The target was 6-carboxy-5,6,7,8-tetrahydropterin synthase from Bacteroidota, an enzyme of queuosine biosynthesis. Its site combined strands, loops and helical segments, and the starting design placed against it was an 83-residue minibinder. All structures and binding outcomes described here were predicted by computation, and none was measured in the laboratory.

Target sequence: MKKKTVYLTRRERFSAAHVLKNDNLTNTENKNIFGKCLNMHGHNYHMFITVKGQVEQKTGFVCDLKELSIVIKKSIIDKLDHQFLNEVEFMKGKISSTENLCISVWDELEEILKSKLKCELHCVKIYETENNIFEYFGNNN

Starting binder: SRKKWDILAEQLVGMGENLGEEQSKDDFLNIFEILLKLLARKAGMPESYIERAKALADEIYEWVKAHQEGKMTAEEIVKKLMN

This is the structural model for those sequences.
């Protein structure tokens, strides 16, 4: 039987502040690498979570959109919105770059979406600004 | 003391370097609020300094914008915060 995969995307917004710093480097090295990003700054982020799956014949859905929204809000948005990213629990030990934020959001959501919603996480996409857009598709080993 | 205001002004000036790189006034004010929470917790910024900064949020935005345009120095911002 030929599988027909449908992708759906949920958009969320949050505001957060961060500093870009590597605590394992000297002040001079940090200044050379991060420049003005060593000063506190922040963004009004747009985040797009794309999931994929088969359309369930009984419901016509890939997944329950209400439950998807709740999972994303509870697991991600409530922890990021109006927060200092450097101190967010799932960002601990990481430089608070948007690249690492994408990866961390993926890691927070992947198993929850699979187990609770029976859908597969496909992409985490974050607009840091309208010009700076980051995507992570996970890496199946 | 003056040192606490210097710390706040330095942070505000730093934040201002990202104005006009797709950060609006509302973006700035959201980040400013986060900054004040952080300074209260981590730098021991007195509540009276935090309350004064909150009361001056719109003025601070204009001072930071003026600083980015070369029309105001960080020292002038400190003086305005203290008065």
């Amino acid at each position: 039987m030929k599988k027909k995969t449908v992708y759906l995307t949920r958009r969320e917004r949050f505001s957060a502040a961060h500093v870009l710093k590597n605590d394992n480097l000297t002040n001079t090295e940090n200044k050379n690498i991060f420049g003005k990003c060593l000063n506190m700054h922040g963004h009004n982020y747009h985040m797009f979570i794309t999931v994929k799956g088969q359309v369930e014949q009984k419901t016509g859905f890939v997944c329950d959109l209400k439950e998807l929204s709740i999972v994303i809000k509870k697991s991600i948005i409530d922890k990021l919105d109006h927060q200092f990213l450097n101190e967010v629990e799932f960002m601990k030990g990481k430089i608070s770059s948007t690249e690492n934020l994408c990866i961390s959001v993926w890691d927070e959501l992947e198993e929850i979406l699979k187990s609770k919603l029976k859908c597969e996480l496909h992409c985490v996409k974050i607009y840091e600004t309208e010009n700076n857009i980051f995507e992570y598709f996970g890496n199946n080993n | 003391s003056r040192k606490k205001w210097d710390i706040l002004a330095e942070q505000l000036v730093g934040m201002g370097e990202n104005l006009g790189e797709e950060q609006s006034k509302d973006d700035f004010l959201n980040i400013f609020e986060i900054l004040l929470k952080l300074l209260a917790r981590k730098a021991g910024m007195p509540e009276s300094y935090i309350e004064r900064a909150k009361a001056l949020a719109d003025e601070i935005y204009e001072w930071v914008k003026a600083h980015q345009e070369g029309k105001m120095t960080a020292e002038e911002i400190v003086k305005k915060l203290m008065n």

On the target, strands supplied Ser15 to Ala17 and His41 to Asn44, loops supplied Asn39, Met40 and His82 to Phe84, and helices supplied Lys36, Cys37 and Glu87. The binder engaged this site through its first two helices and the loop between them. In each round, swaps were made in the incumbent, the best binder so far, and were kept only if the variant ranked above it.

## Round 1: K37G and R41E

In the binder's second helix, Lys37 had grazed target His82, and Arg41 had formed a salt bridge with target Glu87. For the K37G/R41E variant, predicted binding persisted essentially unchanged. Neither new residue held a steady contact, and the binder shifted, bringing its Gln11 against target Asn39 and Met40. These gains may have offset the lost bridge.

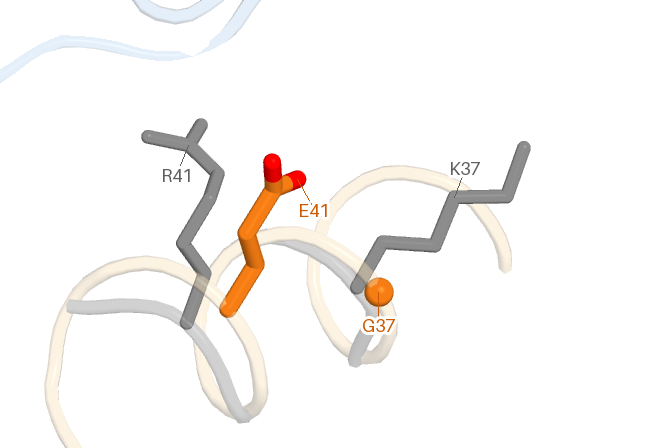
K37G and R41E, with the old binder laid onto the new pose, old side chains gray and new ones orange; target residues, elsewhere blue, are too distant to be drawn. The close-ups each come from a single predicted structure, whose polar contacts are dashed; a bond that most other predictions lack is treated as absent in the text.

## Round 2: M15F and E22Q

Binder Met15, in the first helix, had rested on target Met40, and loop residue Glu22 on target Thr129. With M15F and E22Q, the modelled binder ended up binding about as well as before. Both replacements only brushed the target, while packing along the second helix rearranged, suggesting that neither original contact was indispensable.

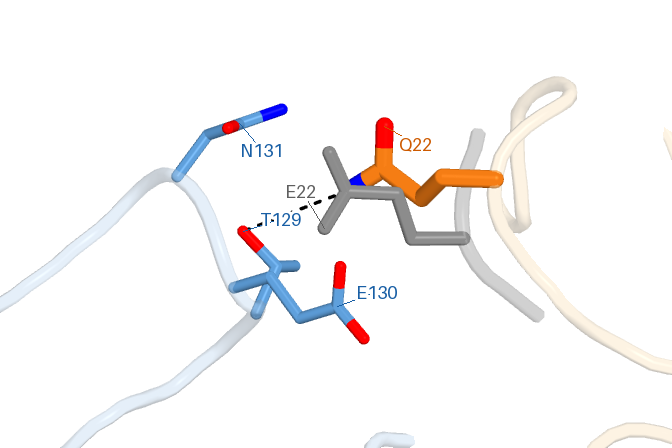
E22Q beside target Thr129, Glu130 and Asn131.

## Round 3: I34V

Ile34, in the binder's second helix, had packed against target Ala16, Ala17 and His82. According to the model, I34V likely had no effect on binding. Valine kept Ala16 and His82 but lost Ala17 as the pose shifted, so the extra carbon of isoleucine seemed dispensable.

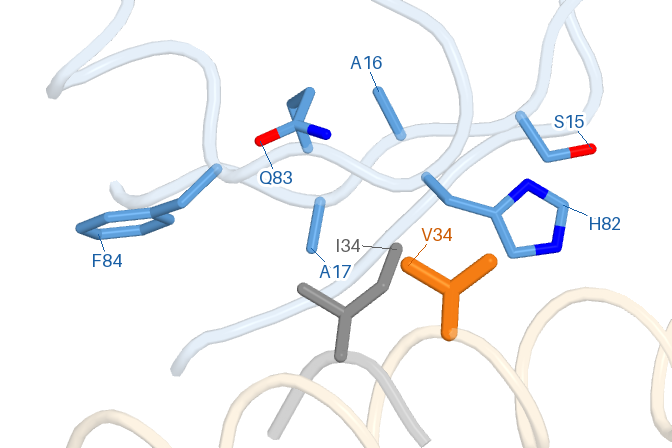
I34V among target Ser15 to Ala17 and His82 to Phe84.

## Round 4: E22D and D27E

Binder Glu22 had lain against target Thr129, and Asp27, in the second helix, had hydrogen-bonded to target Asn44. For the E22D/D27E variant, computed binding stayed about level. In a shifted pose, Asp22 grazed target Glu130, and Glu27 made a backbone hydrogen bond with Asn44. Binder Glu17 gained a salt bridge to target Lys36 while binder Gln23 lost its bond to target Gly42, perhaps an even trade.

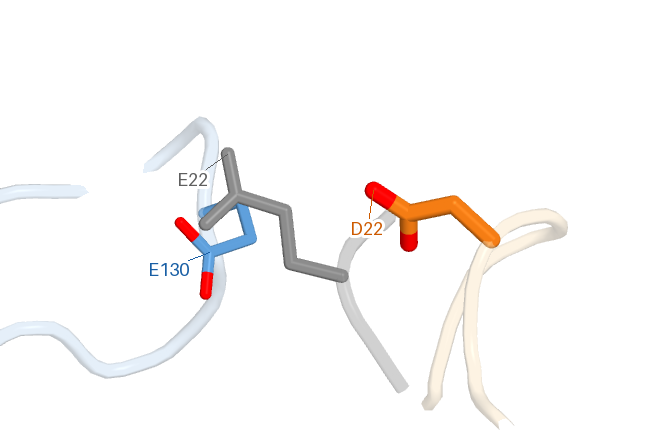
E22D near target Glu130, with the old binder laid onto the new pose.

## Round 5: Q11K and I34T

Binder Gln11, in the first helix, had only skimmed target Met40, whereas Ile34 had contacted target Ala16, Ala17 and His82. As for Q11K with I34T, the binder was predicted to bind much as before. Lys11 found no steady partner, and Thr34 retained only His82. Position 34 apparently tolerated a smaller, more polar side chain.

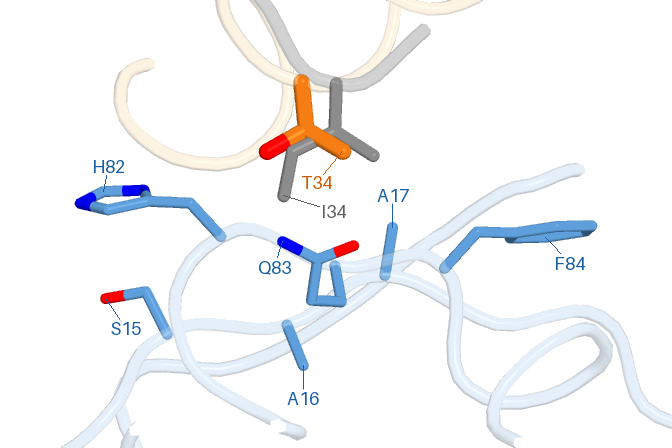
I34T with target Ser15 to Ala17 and His82 to Phe84.

## Round 6: L38M

Leu38, in the binder's second helix, had leaned on target Phe84. The model indicated that L38M likely left binding unaltered. Methionine reached target Met40 as well as Phe84, but the added contact brought no evident benefit, perhaps because the two hydrophobic side chains buried similar surface.

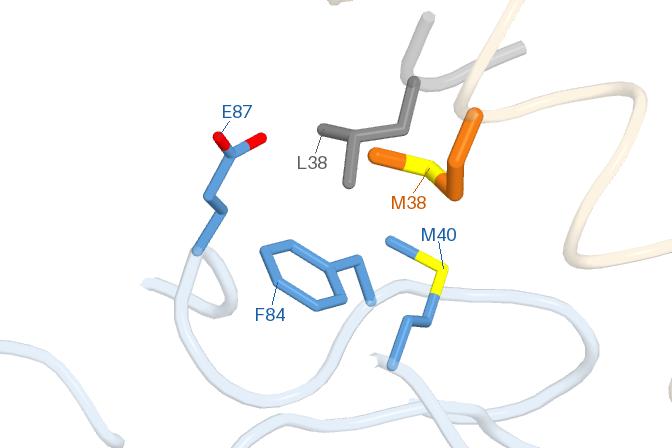
L38M beside target Met40, Phe84 and Glu87.

## Round 7: D27E and L35M

Binder Asp27 had touched and hydrogen-bonded to target Asn44, and Leu35, on the same helix, had packed against target Met40. For the D27E/L35M variant, predicted binding improved, and it became the incumbent. The longer Glu27 lay along target His43 and Asn44 and bonded to the Asn44 backbone, while Met35 stayed on Met40. Glutamate's reach may have helped, but D27E had brought no gain alongside E22D, so neither swap could be credited alone.

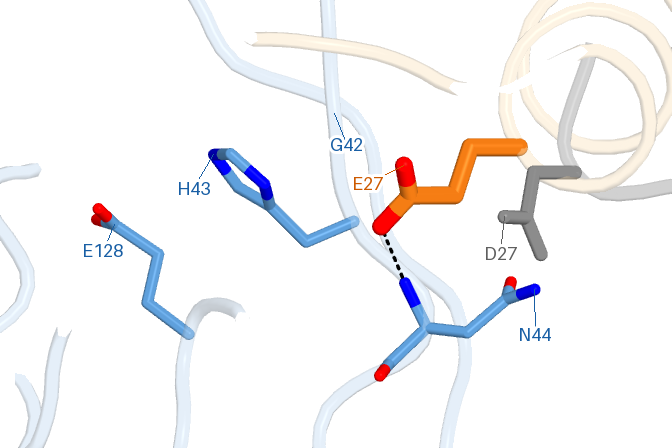
D27E with target Gly42, His43, Asn44 and Glu128.

## Round 8: K37T

In the new incumbent, Lys37 had hydrogen-bonded to the backbone of target His82. With K37T, the modelled binder ended up binding about equally well. Threonine made no lasting contact, suggesting that the bond was worth little, as is common for flexible lysines that water can also satisfy.

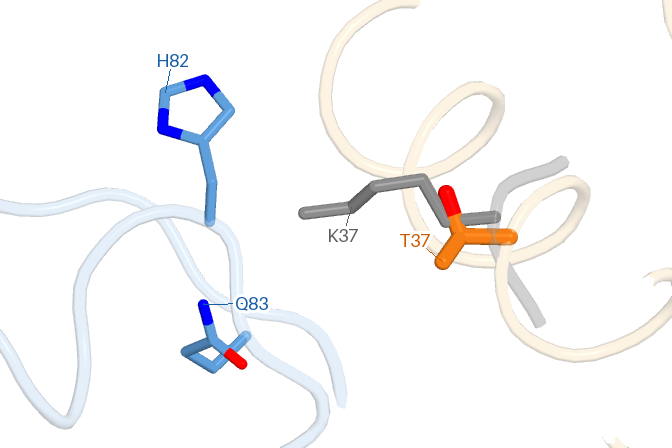
K37T near target His82 and Gln83.

## Round 9: K37R and L38P

Binder Lys37 had bonded to the backbone of target His82, and Leu38 had rested on target Phe84. By the model's account, K37R with L38P likely diminished binding. The variant could not be placed reliably on the target. Proline was the likelier cause, since it lacks the amide hydrogen that a helix needs, although the swaps were not tested separately.

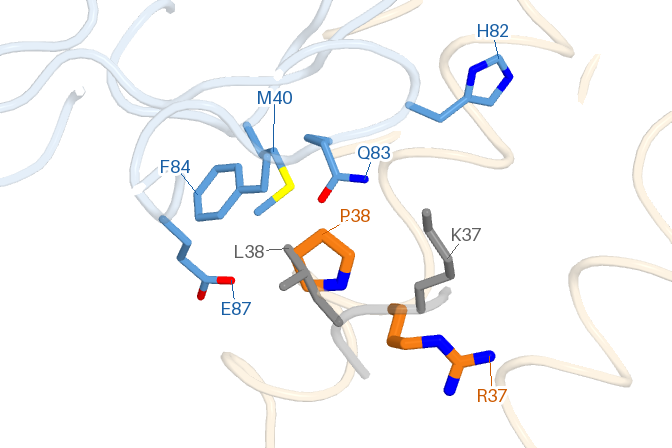
L38P and K37R with target Met40, His82, Gln83, Phe84 and Glu87.

## Round 10: E27H and R41H

Binder Glu27 had engaged target His43 and Asn44, and Arg41 had paired with target Glu87. For the E27H/R41H variant, computed binding deteriorated, and no trustworthy pose emerged. Because loss of the Arg41 bridge had been tolerated in round 1, a poorly fitting ring at position 27 was a plausible but unproven explanation.

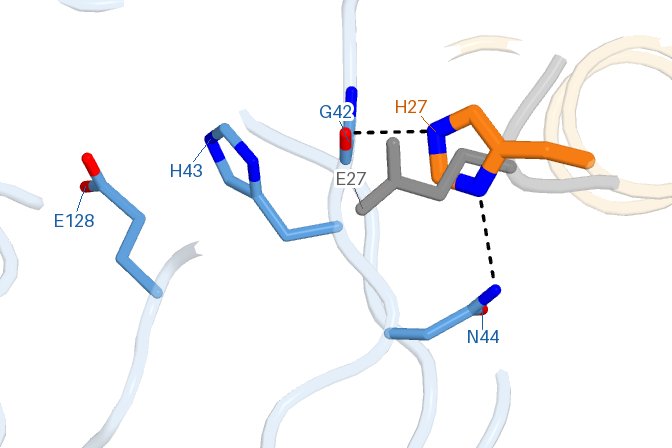
E27H with target Gly42, His43, Asn44 and Glu128.

## Round 11: N18F

Asn18, in the binder's first helix, had touched target Lys36 and His41 and hydrogen-bonded to the Lys36 backbone. As for N18F, the binder ended up binding better in the prediction, and the swap was kept. Phenylalanine gave up that bond but packed against target Lys36, Cys37 and His41. Its broad nonpolar ring probably covered this patch more fully than the small amide had.

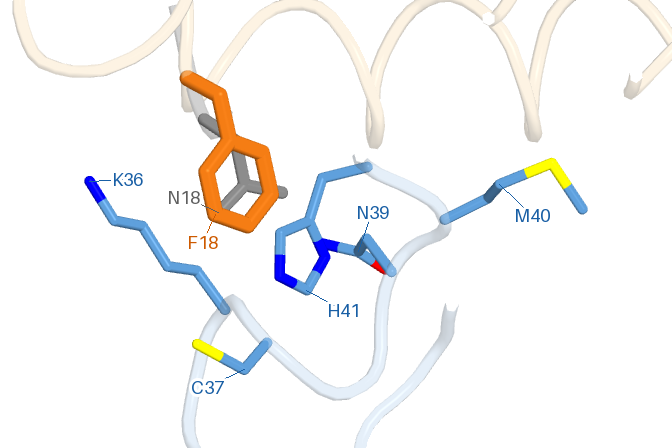
N18F among target Lys36, Cys37, Asn39, Met40 and His41.

## Round 12: F18E and L38Y

Binder Phe18 had covered target Lys36, Cys37 and His41, and Leu38 had contacted target Met40 and Phe84. The model suggested that F18E with L38Y likely weakened binding. The pose shifted, leaving Glu18 on target His43 and costing the first helix other contacts with Lys36 and Met40. Tyr38 kept leucine's partners and added target Gln83, so loss of the ring at position 18 seemed the likelier cause.

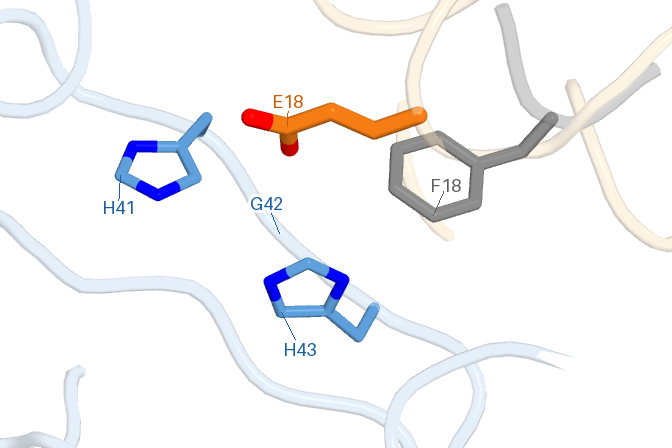
F18E near target His41, Gly42 and His43, with the old binder laid onto the new pose.

## Round 13: N30I and I31A

In the binder's second helix, Asn30 had hydrogen-bonded to target Ser15 and Asn44, and Ile31 had packed against target Ala17, Met40, His41 and Gly42. For the N30I/I31A variant, predicted binding improved, and both swaps were carried forward. Ile30 rested on Ser15 and Ala31 on His41, while binder Gly14 and Phe18 gained contacts with target Asn39. Moving bulk from position 31 to 30 may have let the helices seat better, though the separate contributions remained unknown.

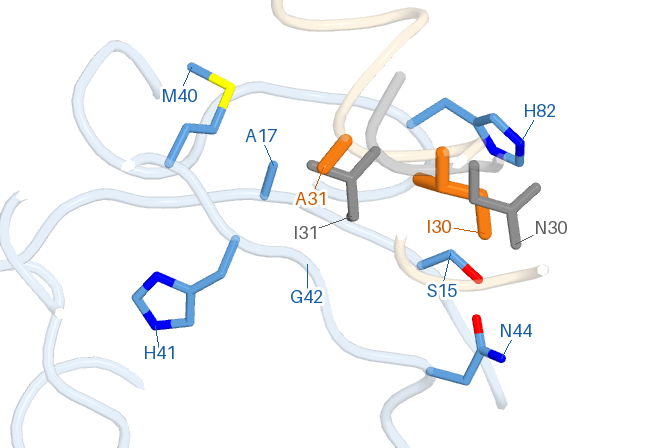
I31A and N30I with target Ser15, Ala17, Met40, His41, Gly42, Asn44 and His82.

## Round 14: F18E

Binder Phe18 had by now spread across target Lys36, Cys37, Asn39 and His41. With F18E alone, the modelled binder ended up binding worse. Glutamate retained only His41, and binder Glu22 lost a salt bridge to Lys36. This isolated swap supported the inference that the patch favored a large nonpolar surface over a carboxylate, despite the nearby lysine.

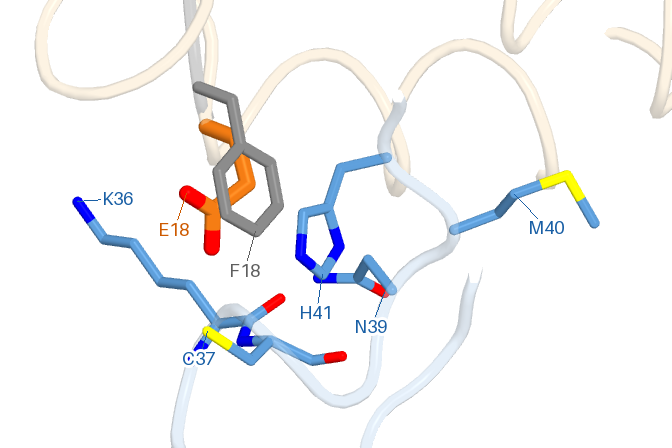
F18E among target Lys36, Cys37, Asn39, Met40 and His41.

## Round 15: Q23R and E27I

Gln23, in the binder's loop, had touched target His41 and bonded to the Gly42 backbone. Binder Glu27 had lain along target Gly42 to Asn44, bonding to the Asn44 backbone. According to the model, Q23R with E27I likely had no effect on binding. Arg23 kept the Gly42 bond and added one to target His43, while Ile27 preserved the packing without a hydrogen bond. Fit may therefore have mattered more than charge at position 27, or arginine may have compensated.

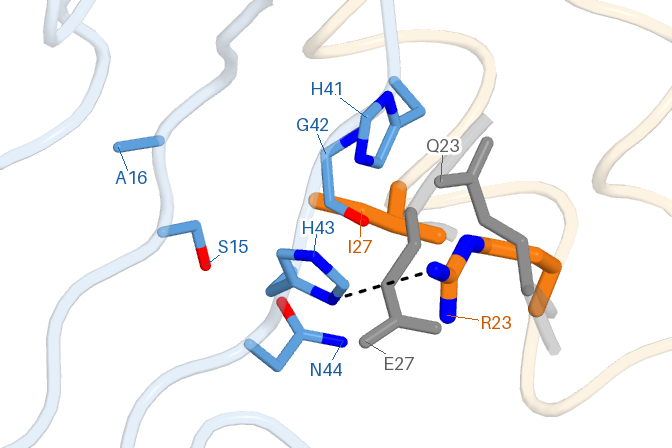
E27I and Q23R with target Ser15, Ala16 and His41 to Asn44.

## Round 16: M35R and K42G

In the binder's second helix, Met35 had sat on target Met40, and Lys42 had formed a salt bridge with target Glu87. For the M35R/K42G variant, computed binding persisted largely unchanged. Arg35 still met Met40, plausibly through its aliphatic stem, whereas the glycine had no steady partner. Small gains elsewhere on the helix may have balanced the missing bridge.

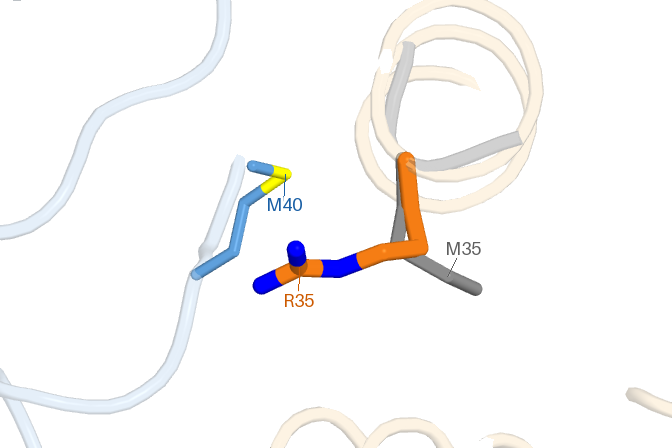
M35R beside target Met40.

## Round 17: D26S and I34V

Binder Asp26, in the second helix, had scarcely reached target Asn44, and Ile34 had contacted target Ala16, Ala17 and His82 to Phe84. As for D26S with I34V, the binder was predicted to bind better, and both swaps were kept. Ser26 hydrogen-bonded to Asn44, Val34 packed against target Ala17, Met40, Gln83 and Phe84, and binder Glu33 gained a bond to His82. The neutral result of I34V in round 3 pointed toward serine, but the surrounding residues had since changed, so valine may also have contributed.

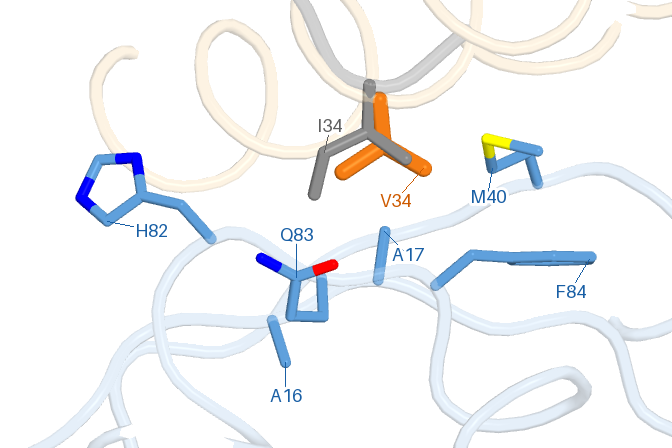
I34V among target Ala16, Ala17, Met40 and His82 to Phe84.

## The resulting design and the target's preferences

The round 17 variant was the best overall, and its predicted binding ranked far above that of the start, with a confidently modelled interface. It carried N18F, D26S, D27E, N30I, I31A, I34V and L35M.

Final binder: SRKKWDILAEQLVGMGEFLGEEQSKSEFLIAFEVMLKLLARKAGMPESYIERAKALADEIYEWVKAHQEGKMTAEEIVKKLMN

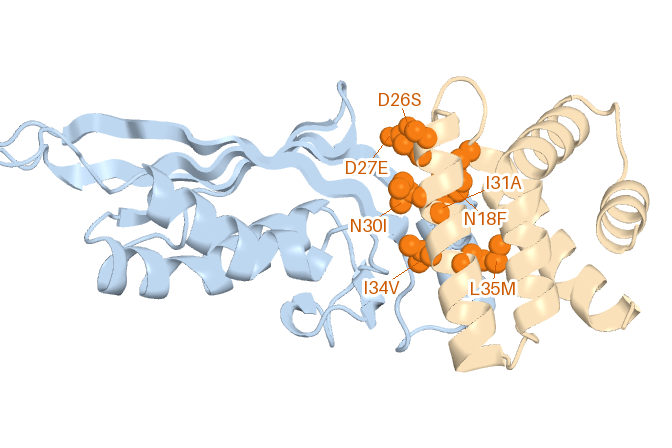
The whole final complex, with the target pale blue, the binder pale orange and side chains that differ from the start as orange spheres.

The predictions most clearly favored a large nonpolar side chain, here phenylalanine, at binder position 18, over target Lys36, Cys37, Asn39 and His41. Along the second helix they favored a nonpolar face of mixed sizes: Ile30 on target Ser15 and Ala16, a small Ala31 against target Met40 and His41, and Val34, Met35 and Leu38 around target Met40 and Phe84. Beside this face, binder Ser26 and Glu27 supplied hydrogen bonds to target Asn44. All the second-helix gains came from paired swaps, so these preferences were less certain individually.

The binder's polar contacts at positions 22, 37, 41 and 42 appeared more negotiable, since each position was altered in some variant without a predicted penalty. The predictions argued against glutamate at position 18 and, with the caution due to paired swaps, against proline at position 38 within the helix and histidines at positions 27 and 41 together.